The target was peptidyl-prolyl cis-trans isomerase.

Target sequence: MALEITEHHTPTDGAEAKNGDTVSVHYTGTLTDGTVFDSSAGRQPISFTLGAGQVIKGWDQGLLGMRIGGKRTLTIGHELAYGEAGFPGAIPPRATLIFDVELVGIN

Starting nanobody binder, numbered sequentially along its chain: QLQLVESGGGLVQAGGSLRLSCTASGSIYAMGWFRQGPGKEREFVAVINPFTGNIYYVDSVKGRFTISRDNAKNTLYLQMNSLKSEDTAVYYCAAVHIPAEEGLRYWGKGTRVTVSS

Modelled complex:
Amino acid sequence: MALEITEHHTPTDGAEAKNGDTVSVHYTGTLTDGTVFDSSAGRQPISFTLGAGQVIKGWDQGLLGMRIGGKRTLTIGHELAYGEAGFPGAIPPRATLIFDVELVGIN
Amino acid sequence: QLQLVESGGGLVQAGGSLRLSCTASGSIYAMGWFRQGPGKEREFVAVINPFTGNIYYVDSVKGRFTISRDNAKNTLYLQMNSLKSEDTAVYYCAAVHIPAEEGLRYWGKGTRVTVSS
Repeated sequence: MALEITEHHTPTDGAEAKNGDTVSVHYTGTLTDGTVFDSSAGRQPISFTLGAGQVIKGWDQGLLGMRIGGKRTLTIGHELAYGEAGFPGAIPPRATLIFDVELVGIN
Repeated sequence: QLQLVESGGGLVQAGGSLRLSCTASGSIYAMGWFRQGPGKEREFVAVINPFTGNIYYVDSVKGRFTISRDNAKNTLYLQMNSLKSEDTAVYYCAAVHIPAEEGLRYWGKGTRVTVSS
């Protein structure tokens, strides 16, 4: 309910992303009305330590087990994102966030 | 590495105006202004989202401050009019990936604004 994962491409070779890995992710984020609020398209991917709270909880949970080249849609309830407050300028209060993500690097 | 450089701070009398600038060394991000007053925590002031075009202000500055961006110069502006003593703060430029938490956000060194009565 708070996190739905749809697999679009699931490579069978290579390491799986796990907590403690440095991962690099391309993404496009949308609200439930289709509004794009951020995208890495045309830019470098975001890099961070998975499981370390450097990104919203829905990302720390929803990226686990991906292999390089993998593609998922993460539908993230507000409890695992920005909650009641939202994020001024981008995310309304209590917003469900939809991310199309591609894992492009591990370590 | 993304670098943010603020400028335009200074001393101004209440009722006056200042224009802050922030030049980014890299790609376009969601960018905004935050401020930290004496003895206070850093607080949100204004943000502009380059994907939606949406602009948001904290209530205390609405109608007085205007955020804008010159994409060709990678420069973010904050026009501050009708300044009040409570606007005294160090003003910070910030850039973010939206899914990132505060620890991954990029921050400038800040520019001081002092509003005297």

Nothing here was measured; all structures and outcomes are predictions.

The first round put tyrosine in place of binder Pro99, and the variant scored below the starting design, which remained the baseline. Proline had nestled among target Tyr27, Trp59 and Phe99, its backbone hydrogen-bonded to that of target Ile56. The variant could not be placed reliably, but a phenol ring was probably too large for this aromatic pocket.

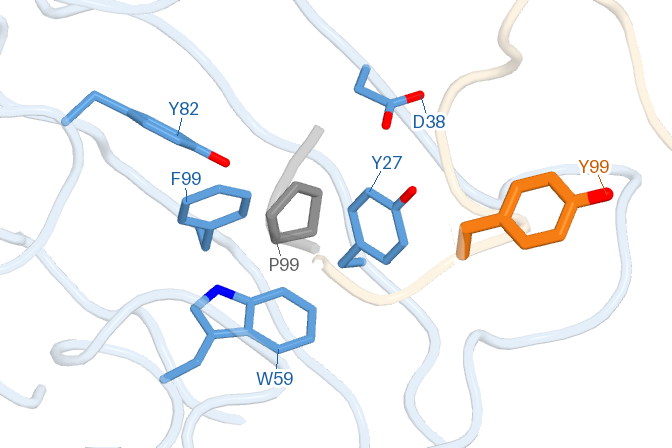
Tyrosine (new side chain, orange) in place of binder Pro99 (old, gray), overlaid on the earlier pose with target Tyr27, Trp59 and Phe99 (blue). Throughout, dashed lines are the polar contacts of just the one model drawn; some don't hold up in repeat predictions, and the text doesn't count them.

Lysine in place of binder Val47 ranked lower in the second round. Valine had rested against target Gly89, and no dependable pose emerged with lysine. A long, charged side chain may have been ill suited to a target loop that offered it no acidic partner.

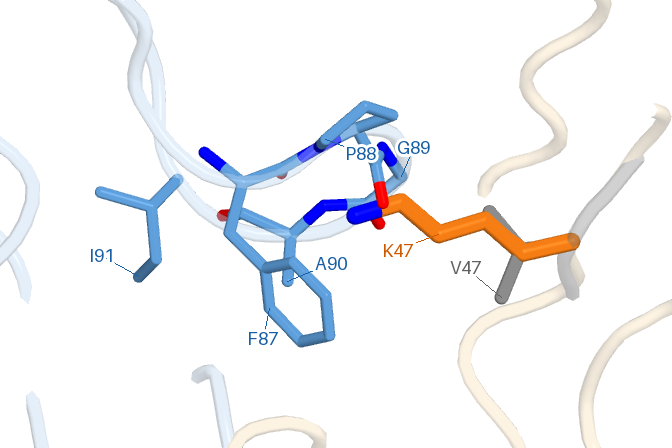
Lysine in place of binder Val47, overlaid on the earlier pose beside target Pro88, Gly89 and Ala90.

The third round, with isoleucine in place of binder Phe51, scored below the baseline. The phenyl ring had lain along a target strand at Phe37, Asp38 and Ser39, whereas the variant's position was uncertain. Since isoleucine is also hydrophobic, the result suggested that the ring's flat shape mattered.

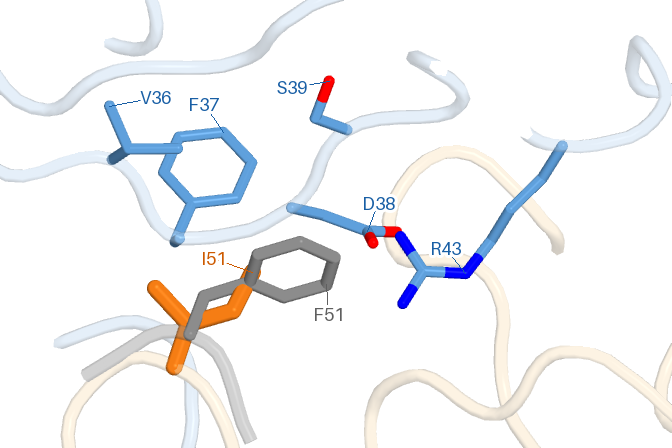
Isoleucine in place of binder Phe51, with target Phe37, Asp38 and Ser39.

In the fourth round, serine in place of binder Phe51 was expected to reduce affinity. No trustworthy complex was obtained, but a small polar side chain would presumably leave bare much of the strand that phenylalanine had covered.

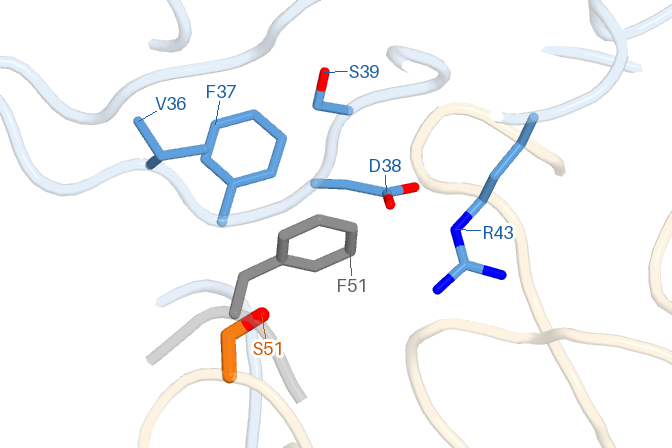
Serine in place of binder Phe51, beside target Val36 through Ser39.

Aspartate in place of binder Asn49 ranked lower in round five. Asparagine had formed a hydrogen bond to the backbone of target Phe37. Aspartate has nearly the same shape, but is charged and lacks the amide's hydrogen-bond donor. Loss of that bond was a plausible cause, although the variant's pose was too uncertain to confirm it.

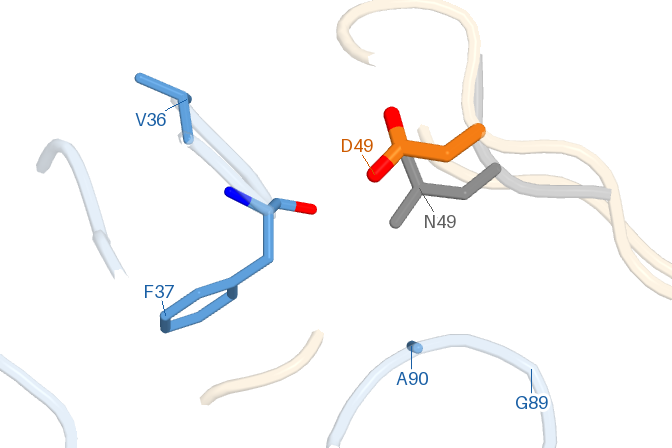
Aspartate in place of binder Asn49, near target Val36, Phe37 and Gly89.

Round six put glycine in place of binder Ser27, which scored above the baseline and was carried forward. Serine had leaned on target Arg43, while glycine only grazed it. Elsewhere, binder His97 gained a hydrogen bond to that arginine, and binder Arg105 lost contact with target Phe87. Removing the side chain may have given Arg43 room to meet a better polar partner.

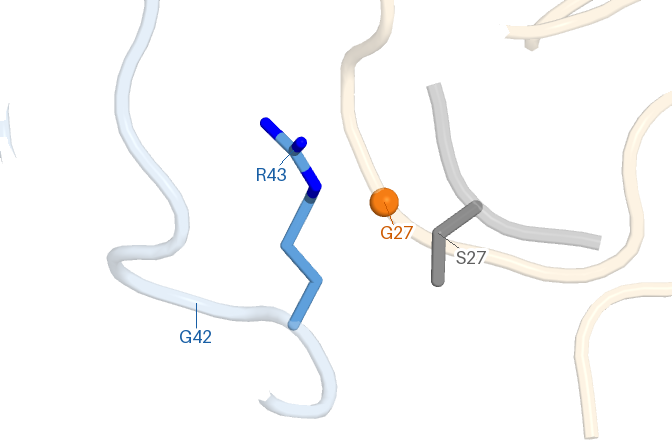
Glycine in place of binder Ser27, next to target Gly42 and Arg43.

With valine in place of binder Tyr29, the seventh round ranked lower than the new baseline. Tyrosine had lain against target Arg43, which valine scarcely reached, and the hydrogen bond from the backbone of binder Ile28 to Arg43 disappeared. An added contact between binder Leu104 and target Ile46 did not compensate. Aromatic rings associate well with arginine, so the tyrosine may have helped hold it in position.

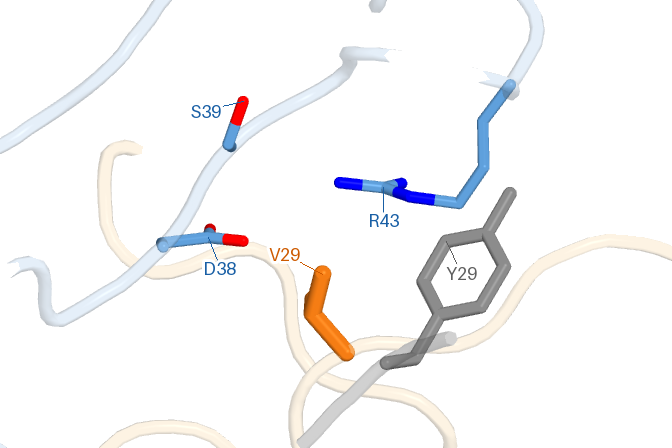
Valine in place of binder Tyr29, with target Asp38, Ser39 and Arg43.

Valine in place of binder Phe51, in round eight, scored far below the baseline. The ring had by then spanned target Val36 through Ser39, and the variant yielded no reliable arrangement. Together with isoleucine and serine, valine suggested that this strand called for a broad face that short or branched side chains could not supply.

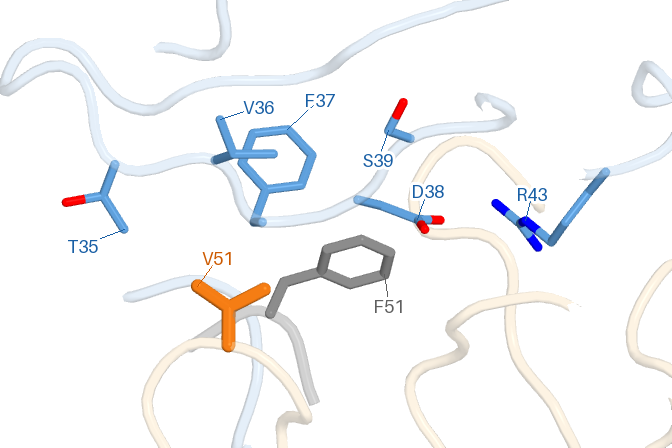
Valine in place of binder Phe51, alongside target Thr35 through Ser39.

The ninth round introduced valine in place of binder Ala100, a replacement expected to reduce affinity. Alanine had only brushed target Ile46, Gln54, Val55 and Tyr82, whereas valine pressed against Ile46. That firmer contact did not explain the outcome, though branching close to the backbone might have strained the binder's loop.

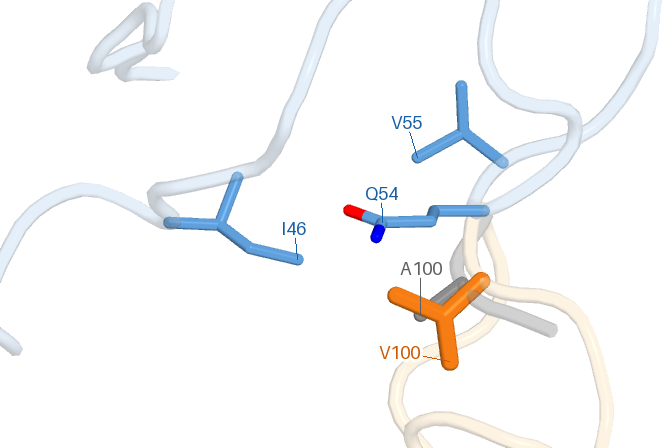
Valine in place of binder Ala100, among target Ile46, Gln54 and Val55.

Round ten combined three binder replacements: phenylalanine in place of Tyr29, leucine in place of Ala100 and arginine in place of Glu101. The combination ranked lower. Phenylalanine still met target Arg43, and arginine kept glutamate's contacts with target Gln54 and Val55, including the backbone hydrogen bond to Gln54. Leucine reached target Ile46 and made a backbone hydrogen bond to target Tyr82. These contacts revealed no clear defect, and no single replacement could be blamed.

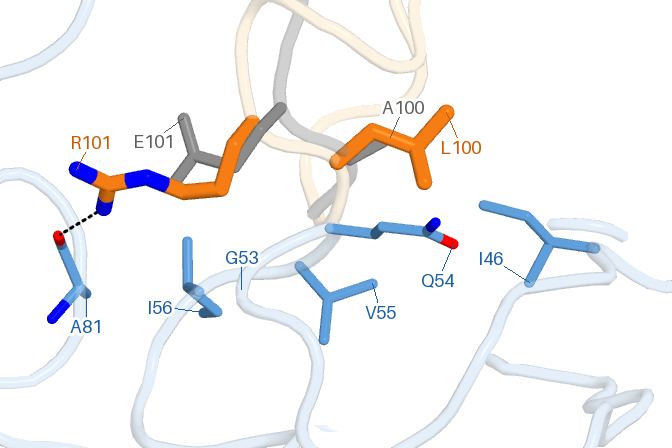
Arginine in place of binder Glu101 and leucine in place of Ala100, with target Ile46, Gln54 and Val55.

In round eleven, leucine in place of binder Pro99 ranked far lower. Proline's seat against target Tyr27, Trp59 and Phe99 gave way to an uncertain pose. Enzymes of this family act on peptide bonds preceding proline. The leucine and tyrosine results both pointed to a pocket suited to proline's compact ring, whose restraint on the backbone may also have shaped the binder's loop.

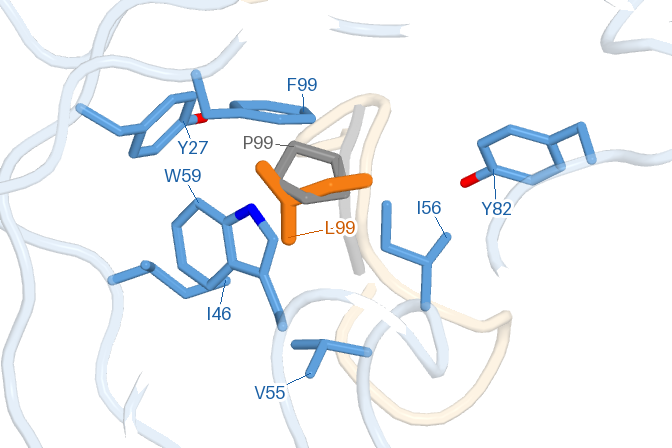
Leucine in place of binder Pro99, with target Tyr27, Ile56, Trp59 and Phe99.

The twelfth round gave the binder glutamine in place of Tyr29, methionine in place of Tyr56 and methionine in place of Ala100, and it scored below the baseline. Glutamine stayed against target Arg43, Met56 touched target Gly89 as well as Pro88, and the Met100 backbone bonded to target Tyr82. Binder Ile98, Pro99 and Arg105 also gained contacts with target Tyr82, Ile46 and Phe87, respectively. The added contacts left the result unexplained, although ordering three flexible side chains may have carried a cost.

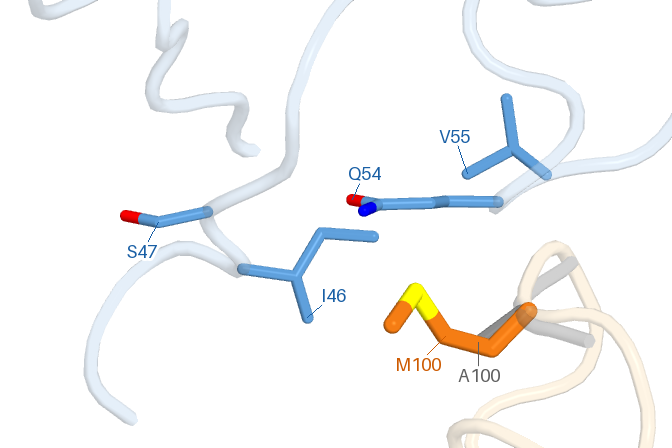
Methionine in place of binder Ala100, near target Ile46, Ser47, Gln54 and Val55.

Tyrosine in place of binder Glu101 was expected to enhance affinity in round thirteen, and joined Gly27 in the baseline. Glutamate had contacted target Gln54 and Val55. Tyrosine retained both, along with the hydrogen bond between its backbone and that of Gln54, and extended to target Gly53, Ile56 and Tyr82. The ring probably covered this uncharged patch better than a carboxylate, which is costly to remove from water.

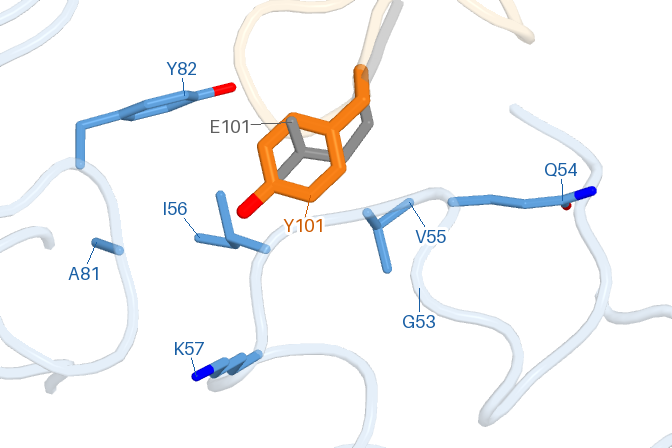
Tyrosine in place of binder Glu101, with target Gly53 through Ile56 and Tyr82.

Round fourteen set tyrosine in place of Phe51, serine in place of Tyr56 and aspartate in place of Tyr101, and this binder ranked lower. Tyr51 preserved the strand contacts and added a hydrogen bond to the backbone of target Ser39, while Ser56 still touched target Pro88. Asp101 held only target Gln54, giving up Gly53, Val55, Ile56 and Tyr82. That shrinkage was a likely contributor, given the preceding round, but the three effects could not be separated.

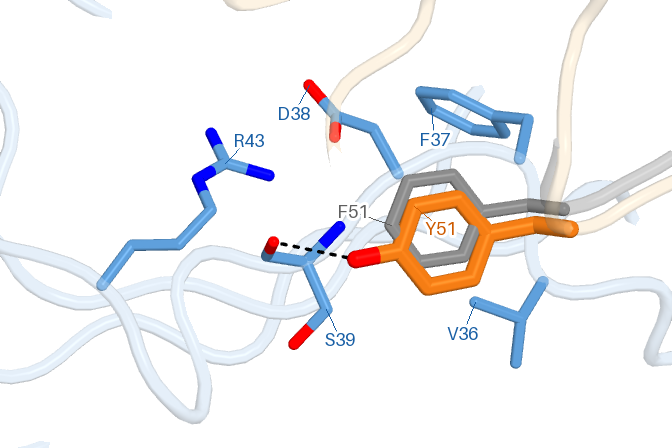
Tyrosine in place of binder Phe51, beside target Val36, Phe37, Asp38 and Ser39.

In the fifteenth round, valine in place of binder Ala30 scored above the baseline and was retained. Alanine had made no lasting contact with the target, and valine only skimmed target Phe37, while binder Tyr56 gained contact with target Gly89. So light a touch explained little; the larger side chain may instead have steadied the neighbouring binder loops.

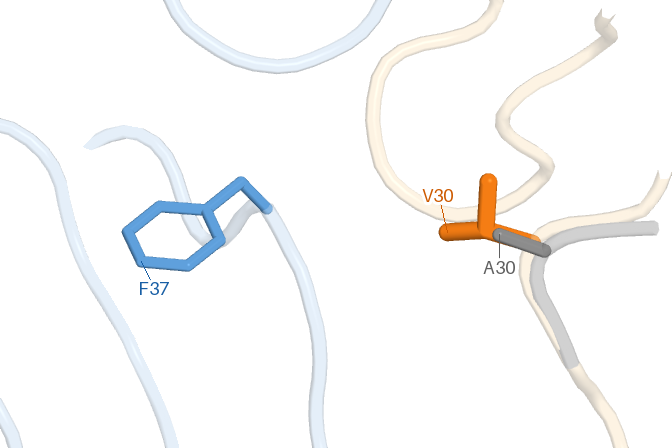
Valine in place of binder Ala30, near target Phe37.

Round sixteen brought methionine in place of Ile28, asparagine in place of His97 and valine in place of Ile98. This binder ranked higher and became the baseline. Met28 kept the backbone hydrogen bond to target Arg43. Asn97 preserved histidine's hydrogen bonds to target Tyr27 and Arg43 and its contact with Ile46, and also settled against Tyr27. Val98 maintained the backbone bonds to target Asp38 and Tyr82, adding Ala90 to its contacts with Phe37, Asp38, Phe87 and Ile91. Binder Tyr106 gained a hydrogen bond to target Gln44, while binder Tyr56 left target Gly89. Smaller residues at 97 and 98 may have seated the loop more snugly, but the credit belonged to the three replacements together.

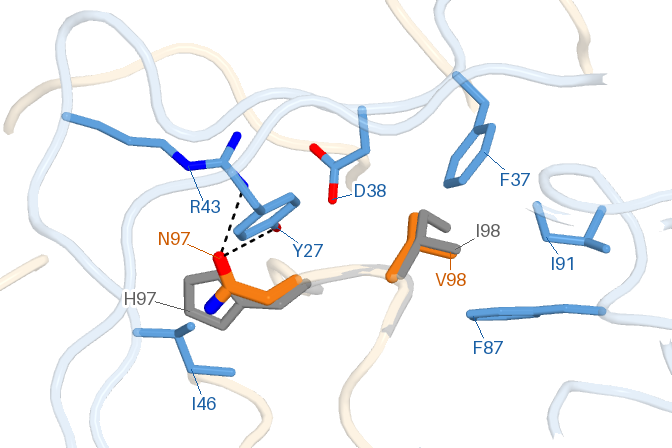
Valine in place of binder Ile98 and asparagine in place of His97, with target Tyr27, Phe37, Arg43 and Phe87.

With glutamine in place of Tyr29, tyrosine in place of Asn54 and methionine in place of Asn97, the binder of round seventeen scored far below the baseline. Gln29 added a hydrogen bond to target Arg43. Tyr54 lay against target Gly89, which asparagine had hardly reached, and binder Val47 also met that glycine. Met97, however, kept only the contact with target Ile46, losing the hydrogen bonds to Tyr27 and Arg43, and binder Val98 parted from target Ala90. Leaving polar target groups without their partner at 97 may have outweighed the gains, although that replacement was never tested alone.

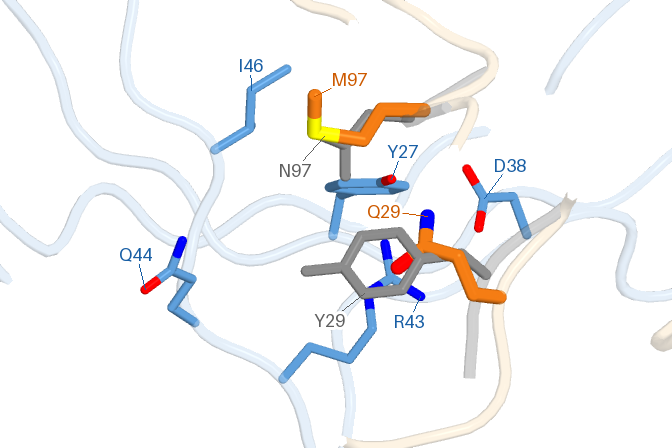
Methionine in place of binder Asn97 and glutamine in place of Tyr29, with target Tyr27, Arg43 and Ile46.

The best design overall was that of round sixteen, which ranked far higher than the start. It carried the replacements Gly27, Met28, Val30, Asn97, Val98 and Tyr101, and its interface was predicted with confidence.

Final binder sequence: QLQLVESGGGLVQAGGSLRLSCTASGGMYVMGWFRQGPGKEREFVAVINPFTGNIYYVDSVKGRFTISRDNAKNTLYLQMNSLKSEDTAVYYCAAVNVPAYEGLRYWGKGTRVTVSS

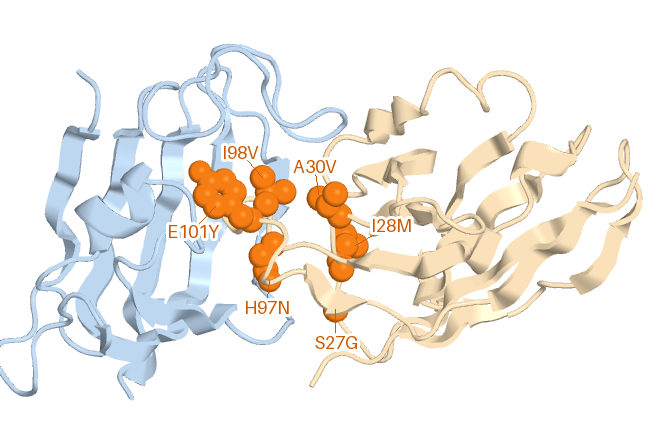
The whole final complex, with the target pale blue, the binder pale orange and the side chains that differ from the start as orange spheres.

Taken together, the predictions favored an interface centred on binder residues 97 to 101. Position 97 was best served by a polar side chain able to bond with target Tyr27 and Arg43, and 98 by a branched hydrophobic one against target Phe37, Phe87 and Ile91. Proline suited the aromatic pocket at 99, alanine sufficed at 100, and tyrosine at 101 covered target Gly53 through Ile56 and Tyr82. Around this core, the favored binder had an aromatic ring at 51 along the target strand, asparagine at 49 for the backbone of target Phe37, and tyrosine at 29 against target Arg43, with glycine at 27 and valine at 30.

The predictions argued against bulkier residues in place of binder Pro99, aliphatic or small polar ones at 51, lysine at 47, aspartate at 49 and valine at 29 or 100. Methionine at 97, longer side chains at 100 and aspartate or arginine at 101 were also disfavored, though only in combinations. Added contacts alone were a poor guide, since several variants gained them and still ranked lower.